# Substitutions in a minibinder against a Jeotgalicoccus DUF218 protein

The target was a DUF218 domain-containing protein from Jeotgalicoccus.

Target sequence: MSFNHKTLIVYLDGDYRRFKTVADIYKKFKDGDAHILITSFNDNNQLRGKIDLLNDNYDFIDESHILTEYYSTSTYNNAIEIEEILKKINYGHIIIVTSQYHIYRTRLIFKDRFKNDSRFKFIGVNHHTTMVECISEIIKLGLYLMKNYKFFTKDNLLYNKSKYRSLSRLTYQ

Starting binder: MTDREVLRRFLRKVVLLVRAFKNGEKPDLDDEDVELSESEYEMLDALEAEFDDDEIELVAAIFG

The predicted pose of the binder on its target:
């Protein structure tokens, strides 16, 4: 199955306040030139609610342009699932939408997987961020850098691909 | 010690660091007998909830 659209706009799961930016970007494209990927951390039951939230608040989004995945459990898993989508569907631009507090770790994870692939752009949503969110992100950034520096097995500690890949599928809305 | 117990032990040190910063004090992160307040336990629980299973495994691999 193949899509001819030029741009993939990715909602990275973690905060519903990212949806507005996804919708605003989508609105700037002509009919059929953009798709939205909704990621949902290992929670198929919540996936429909996320789609409904998007459609209920942004009636200009064509639901047939929404792709989904719900097997990821982390930003690292998100990058892997996006890589699989890009093997099947040729997008000229990929716009990754996350929260501003998370953007540096997101860039590092995607750079490790996709290197200097110029199709990728990253947008950080600037919303209120709690102390817990900031502290956890600093910790996770440090852990990620330590993994890359000293702690490494060839198997990725952040994602067991065979555990989740046997259940993975690309779904279309 | 489970991977999640390793994470909580580490996060306890983070919570104590926040306490020291708020109070303008030098932290004592190695004192395992220090009691946390109710709000500090709430922060510990909230921080733990931000970590998924893969991230917990990584913490345990580094600090276990």
């Amino acid at each position: 199955m193949s899509f001819n659209h030029k741009t993939l706009i990715v909602y990275l799961d973690g905060d519903y306040r990212r949806f507005k930016t996804v919708a605003d970007i989508y609105k700037k494209f002509k009919d059929g030139d953009a798709h939205i990927l909704i990621t949902s951390f290992n929670d198929n039951n919540q996936l429909r609610g996320k789609i409904d939230l998007l459609n209920d608040n942004y009636d200009f989004i064509d639901e047939s342009h929404i792709l989904t995945e719900y097997y990821s459990t982390s930003t690292y898993n998100n990058a892997i699932e996006i890589e699989e989508i890009l093997k099947k569907i040729n997008y000229g631009h990929i716009i990754i939408v996350t929260s501003q507090y998370h953007i540096y770790r997101t860039r590092l994870i995607f750079k490790d997987r996709f290197k200097n692939d110029s199709r990728f752009k990253f947008i950080g949503v600037n919303h209120h961020t709690t102390m817990v969110e900031c502290i956890s992100e600093i910790i996770k950034l440090g852990l990620y850098l330590m993994k890359n520096y000293k702690f490494f097995t060839k198997d990725n500690l952040l994602y067991n691909k065979s555990k989740y890949r046997s259940l993975s599928r690309l779904t279309y809305q | 010690m489970t991977d999640r117990e390793v994470l909580r032990r580490f996060l306890r040190k983070v919570v104590l660091l926040v306490r020291a910063f708020k109070n303008g004090e030098k932290p004592d992160l190695d004192d395992e007998d220090v009691e946390l307040s109710e709000s500090e336990y709430e922060m510990l629980d909230a921080l733990e909830a931000e970590f998924d299973d893969d991230e917990i495994e990584l913490v345990a691999a580094i600090f276990g």

All structures and binding outcomes here were computed, and none was measured experimentally.

## E50→R

Binder E50, in helix 2, lay against target S136 and made a backbone hydrogen bond with target K140. Under E50→R, predicted affinity rose sharply, and this variant became the current lead.

Arginine kept those contacts, added a hydrogen bond to S136 and reached target V132 and E133. Its length probably helped, as may replacing a negative charge with a positive one beside E133.

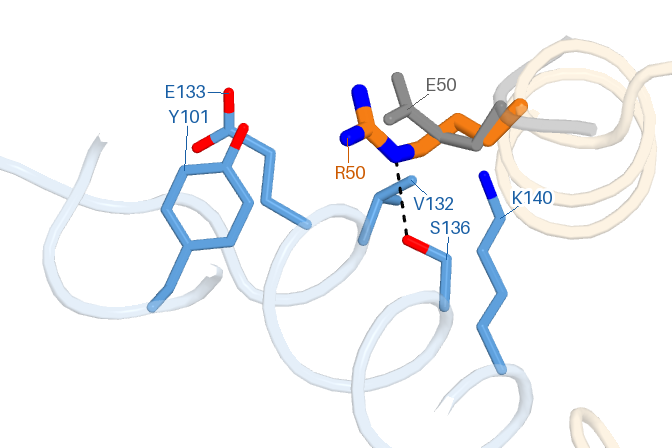
E50→R near target V132, E133, S136 and K140, with the old side chain gray, the new one orange and target residues blue. Each close-up shows one of several predicted models, with close polar atoms joined by dashes; some don't hold up in repeat predictions, and the text doesn't count them.

## L47→I, D54→N, E57→F and V59→I

Binder L47, in helix 2, touched target V132, I135 and S136. In helix 3, D54 met target Y159, V59 met target L143, and E57 had no consistent partner. Following these substitutions, the complex showed improved predicted binding, and all four were carried forward.

I47 kept V132 and I135, I59 kept L143, N54 hydrogen-bonded to the target's L158 backbone, and F57 grazed target L157 and K161. Binder D52 gained a hydrogen bond to target T73, while R50 let go of V132. The new hydrogen bonds may have helped, but no substitution could be credited alone.

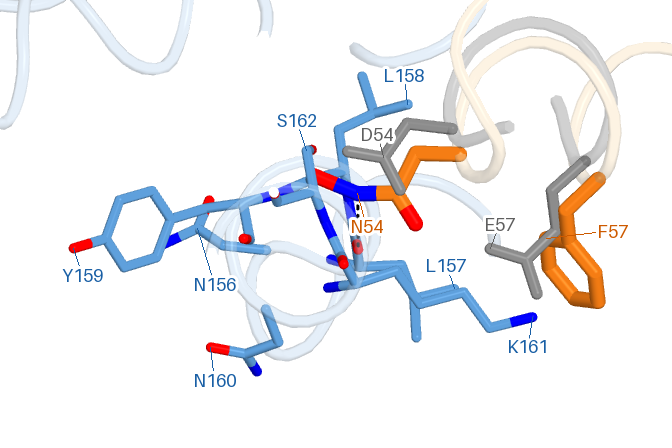
D54→N and E57→F near target L157, L158, Y159 and K161.

## A46→E, R50→Y, E55→V and F57→Y

In binder helix 2, A46 touched target V132, and R50 now hydrogen-bonded to target Y101 as well as S136. In helix 3, E55 formed a salt bridge with target K140, while F57 was peripheral. Per the model, this combination probably lowered affinity greatly, so the current lead stayed.

No reliable pose emerged. Valine cannot form a salt bridge and tyrosine lacks arginine's charge, so either loss could have contributed.

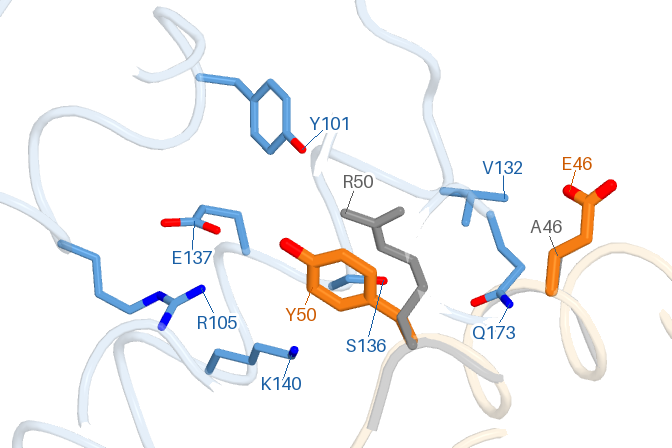
R50→Y and A46→E laid onto the earlier pose, near target Y101, V132, S136 and K140.

## R4→Q, F10→L, F51→E and I59→W

In binder helix 1, R4 had no regular contact and F10 rested on target I139. Loop residue F51 covered target I139 and K140, and I59 met target L143. Under these substitutions, computed affinity fell steeply, and none was kept.

The model could not place the binder confidently. A carboxylate beside greasy I139, or an oversized tryptophan at L143, was a plausible cause.

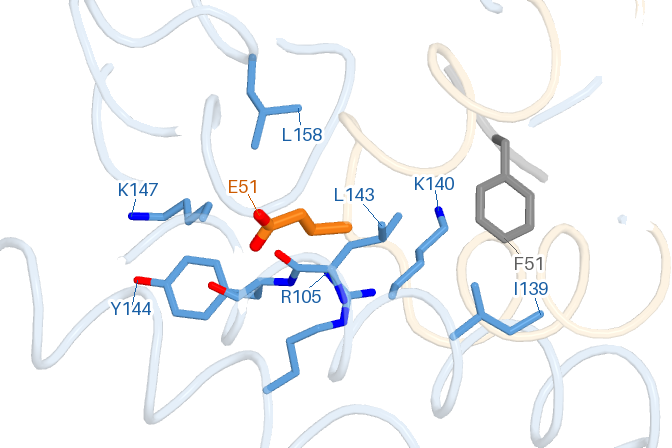
F51→E overlaid on the earlier pose, near target I139, K140 and L143.

## M43→F, A46→E, I59→P and A61→T

Binder M43 and A46, in helix 2, touched target M131 and V132 respectively. In helix 3, I59 met target L143 and A61 brushed target F152. Following these changes, modelled binding was badly impaired, and the variant was dropped.

Its pose was uncertain. Proline lacks the backbone NH that a helix needs, making I59→P a natural suspect, though it was not tested alone.

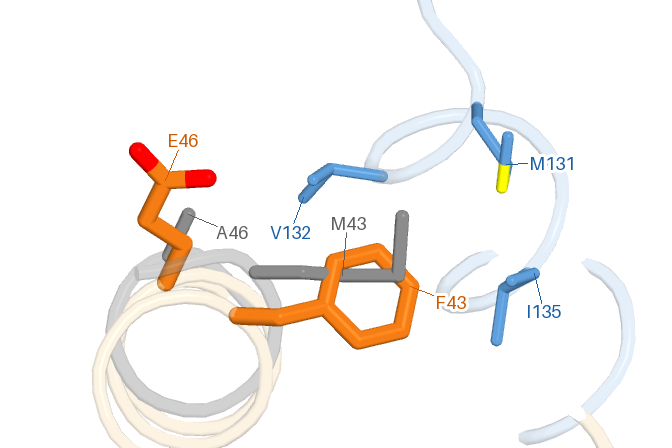
M43→F and A46→E near target M131, V132 and I135.

## V14→S, A46→V, E55→D and L58→Y

Binder V14, in helix 1, skimmed target I135 and I139, and A46 touched target V132. In helix 3, E55 paired with target K140 and L58 leaned on target F152. Per the model, this set probably cut affinity severely, leaving the current lead in place.

There was no dependable pose. Aspartate may have been too short to reach K140 well, and serine may have suited the nonpolar isoleucines poorly.

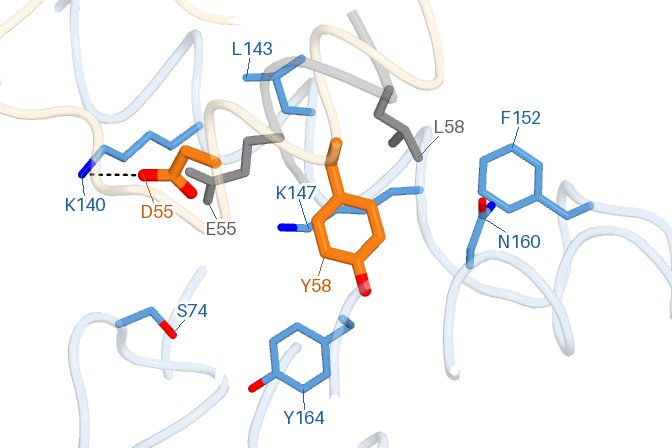
L58→Y and E55→D near target K140, L143, K147 and F152.

## M43→S

Binder M43 lay against target M131. Under M43→S, predicted affinity dropped a long way, and methionine was retained.

Serine lost M131 and only grazed target V132. Elsewhere, binder F51 picked up target S136 and binder N54 stopped packing against target L158. As a lone substitution, this suggested that M131 needed a long nonpolar partner, which a small hydroxyl side chain could not provide.

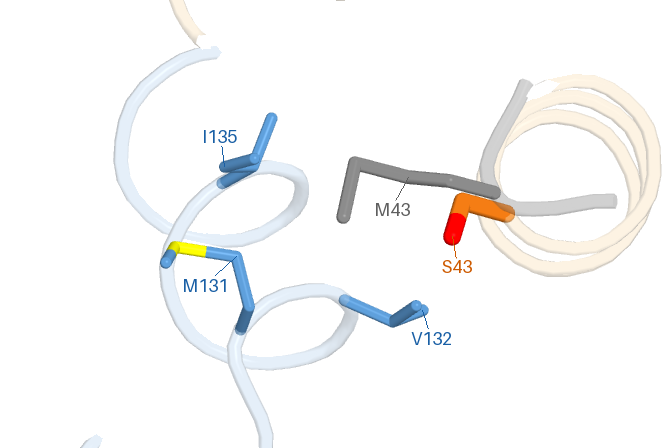
M43→S near target M131, V132 and I135.

## L11→F, M43→A, I47→N and F51→R

Binder L11, in helix 1, lightly touched target I139. Binder M43, I47 and F51 together covered target M131, V132, I135, I139 and K140. Following these substitutions, the complex showed much poorer predicted binding, and they were discarded.

The binder had no convincing placement. Three nonpolar side chains had become small, polar or charged, probably leaving the target's hydrophobic strip poorly covered.

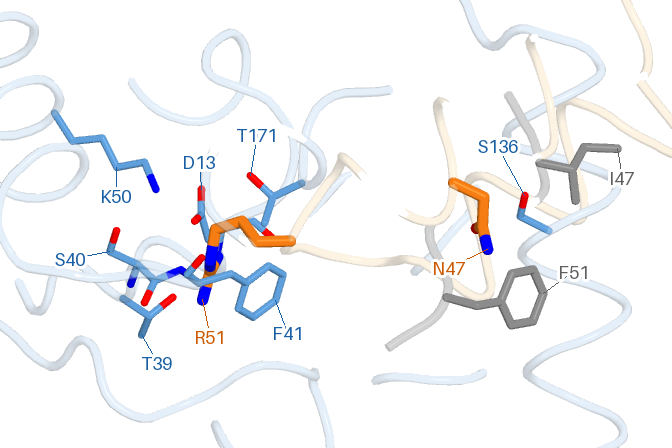
F51→R and I47→N laid onto the earlier pose, with target residues including F41, K50 and S136.

## L7→F, V14→I, V18→Y and A46→D

In binder helix 1, L7 had no stable target contact, V14 skimmed target I135 and I139, and V18 just reached target M131 and I135. Binder A46 touched target V132. Per the model, this combination probably boosted affinity, and it became the current lead.

Y18 now packed against M131 and I135, while F7, I14 and D46 behaved much like their predecessors. Binder F51 gained target S136 and E55 gained target L143, although R50 lost its S136 hydrogen bond and N54 its L158 packing. Tyrosine filling space beyond valine's reach was a likely contributor, but was never isolated.

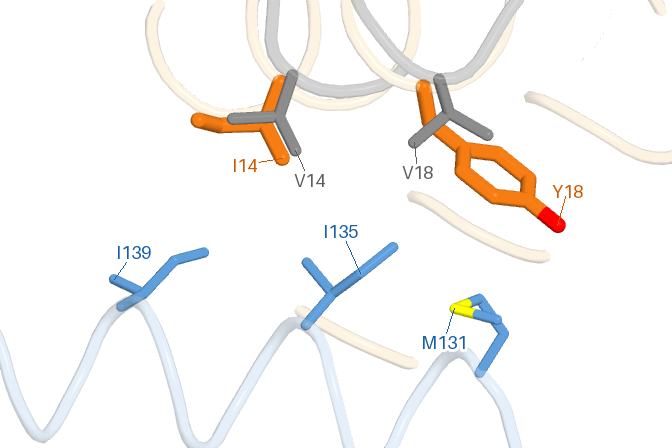
V18→Y and V14→I near target M131, I135 and I139.

## K26→D, R50→S, N54→D and E55→D

Binder K26, in a loop, and N54 had no persistent contacts. R50 hydrogen-bonded to target Y101 and lay along target E133 and S136, while E55 paired with target K140. Under these changes, computed affinity moved far downward, and the current lead stood.

The pose could not be trusted. Shortening positions 50 and 55 may have put their polar partners out of reach.

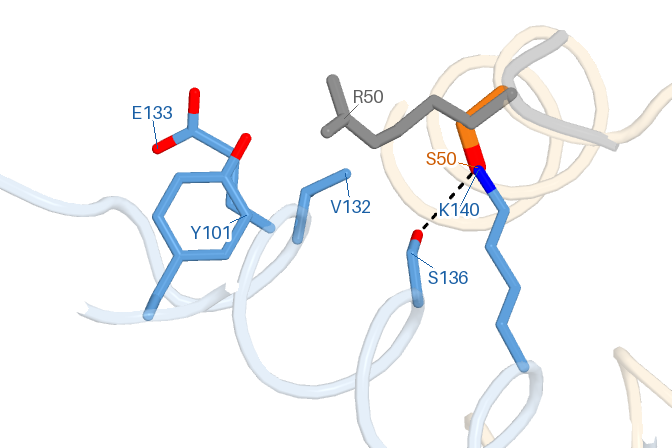
R50→S near target Y101, E133, S136 and K140.

## D52→F

Binder D52, in the loop between helices 2 and 3, touched and hydrogen-bonded to target T73. Following D52→F, predicted binding was heavily impaired, so aspartate stayed.

The model settled on no clear pose. A phenyl ring cannot replace that hydrogen bond, and it may also have been too bulky for the loop.

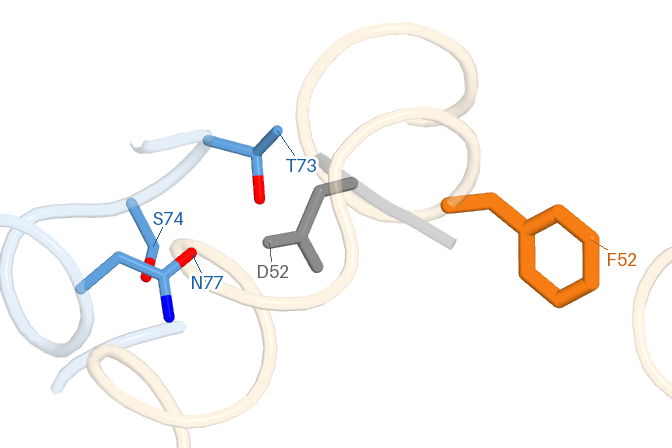
D52→F overlaid on the earlier pose, near target T73, S74 and N77.

## R50→I, F51→I, N54→D and I62→T

Binder R50 bonded to target Y101, and F51 covered target S136, I139 and K140. In helix 3, N54 had no fixed partner and I62 met target M146. Per the model, these substitutions probably reduced affinity drastically, and they were not adopted.

No credible pose resulted. Losing arginine's hydrogen bonding, the broad phenyl ring or some nonpolar contact with M146 could each have mattered.

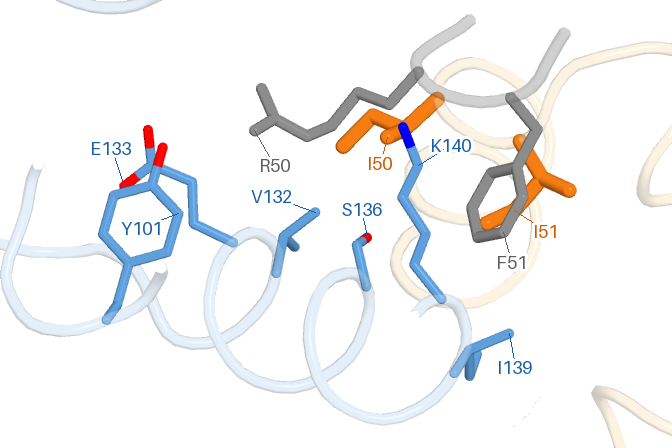
R50→I and F51→I near target Y101, S136, I139 and K140.

## F10→R, D46→A, E55→I and I59→L

Binder F10 touched target I139, D46 touched target V132, and E55 and I59 met target L143, with E55 also bridging to target K140. Under this set, modelled affinity fell sharply, and the current lead was kept.

Placement was unreliable. Alanine at 46 had served in earlier leads, so the new charge beside I139 and the missing salt bridge were likelier explanations.

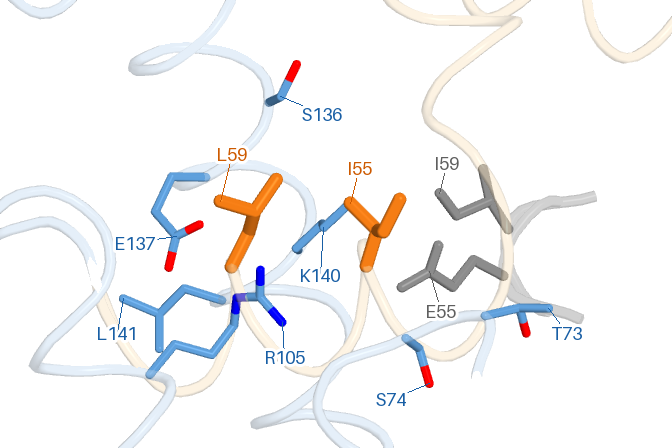
E55→I and I59→L laid onto the earlier pose, near target S136, E137 and K140.

## D52→V

Binder D52 held its hydrogen bond to target T73. Following D52→V, the complex showed far weaker predicted binding, and valine was rejected.

V52 made no lasting contact, the binder shifted, and its L58 left target L143. Since a modest nonpolar side chain fared badly like a large one, aspartate's polar character probably mattered more than size alone.

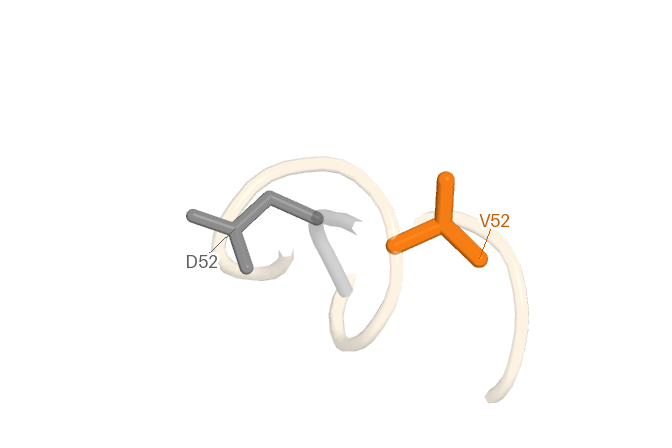
D52→V with the old binder laid onto the new pose, and no target residue near enough to draw.

## F10→H, L11→T, M43→F and F51→I

Binder F10 and F51 both rested on target I139, which L11 brushed, and M43 met target M131. Per the model, these changes probably lowered affinity greatly, so they were set aside.

The binder adopted a different pose. H10 and T11 had no steady partners, I51 moved to target I135, and F43 touched target M131 and C134. Losing the cover over I139 may have let the binder move.

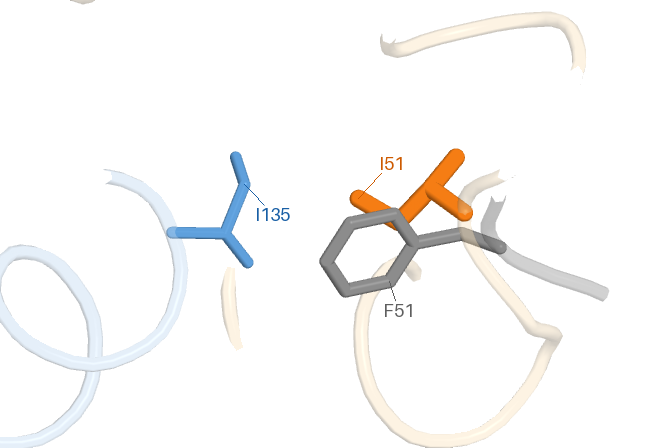
F51→I near target I135, with the old binder laid onto the new pose.

## F51→W, D52→Q, E55→Q and I59→T

Binder F51 covered target S136, I139 and K140, D52 bonded to target T73, E55 paired with K140, and I59 met target L143. Under these substitutions, predicted affinity declined steeply, and the current lead remained.

The model found no firm pose. Glutamine can hydrogen-bond but carries no charge, so neutralizing both acids may have hurt, though the other two changes confounded that reading.

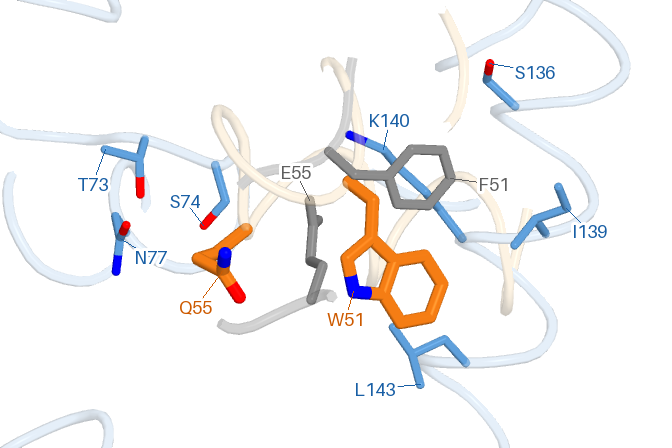
F51→W and E55→Q overlaid on the earlier pose, near target S136, I139, K140 and L143.

## What the predictions favored

The best design carried L7→F, V14→I, V18→Y, A46→D, L47→I, E50→R, D54→N, E57→F and V59→I. It had a confidently modelled interface and far better predicted binding than the start.

Final binder: MTDREVFRRFLRKIVLLYRAFKNGEKPDLDDEDVELSESEYEMLDDIEARFDDNEIFLIAAIFG

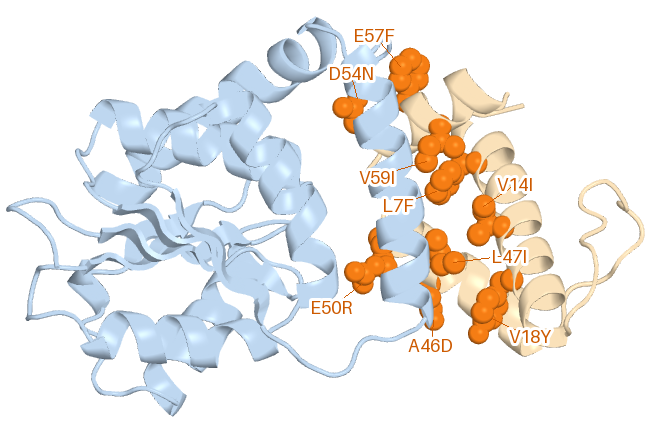
The final complex, with the target pale blue, the binder pale orange and side chains differing from the start as orange spheres.

The predictions favored nonpolar or aromatic cover along the target helix from M131 to M146. Binder Y18 and M43 covered M131, I47 met V132 and I135, F10 and F51 covered I139, L58 and I59 met L143, and I62 met M146. Binder position 46, beside V132, accepted alanine or aspartate.

They also favored three polar anchors on the binder: a long, positive R50 reaching target Y101 and E133, D52 hydrogen-bonding to target T73, and E55 pairing with target K140. Single substitutions supported the choices at 43, 50 and 52, while the rest depended on modelled contacts and combined changes.

The clearest things to avoid were a small polar residue at binder position 43 and a nonpolar one at 52. Less certainly, the predictions disfavored shortening or neutralizing E55, replacing R50, and putting charges against target I139.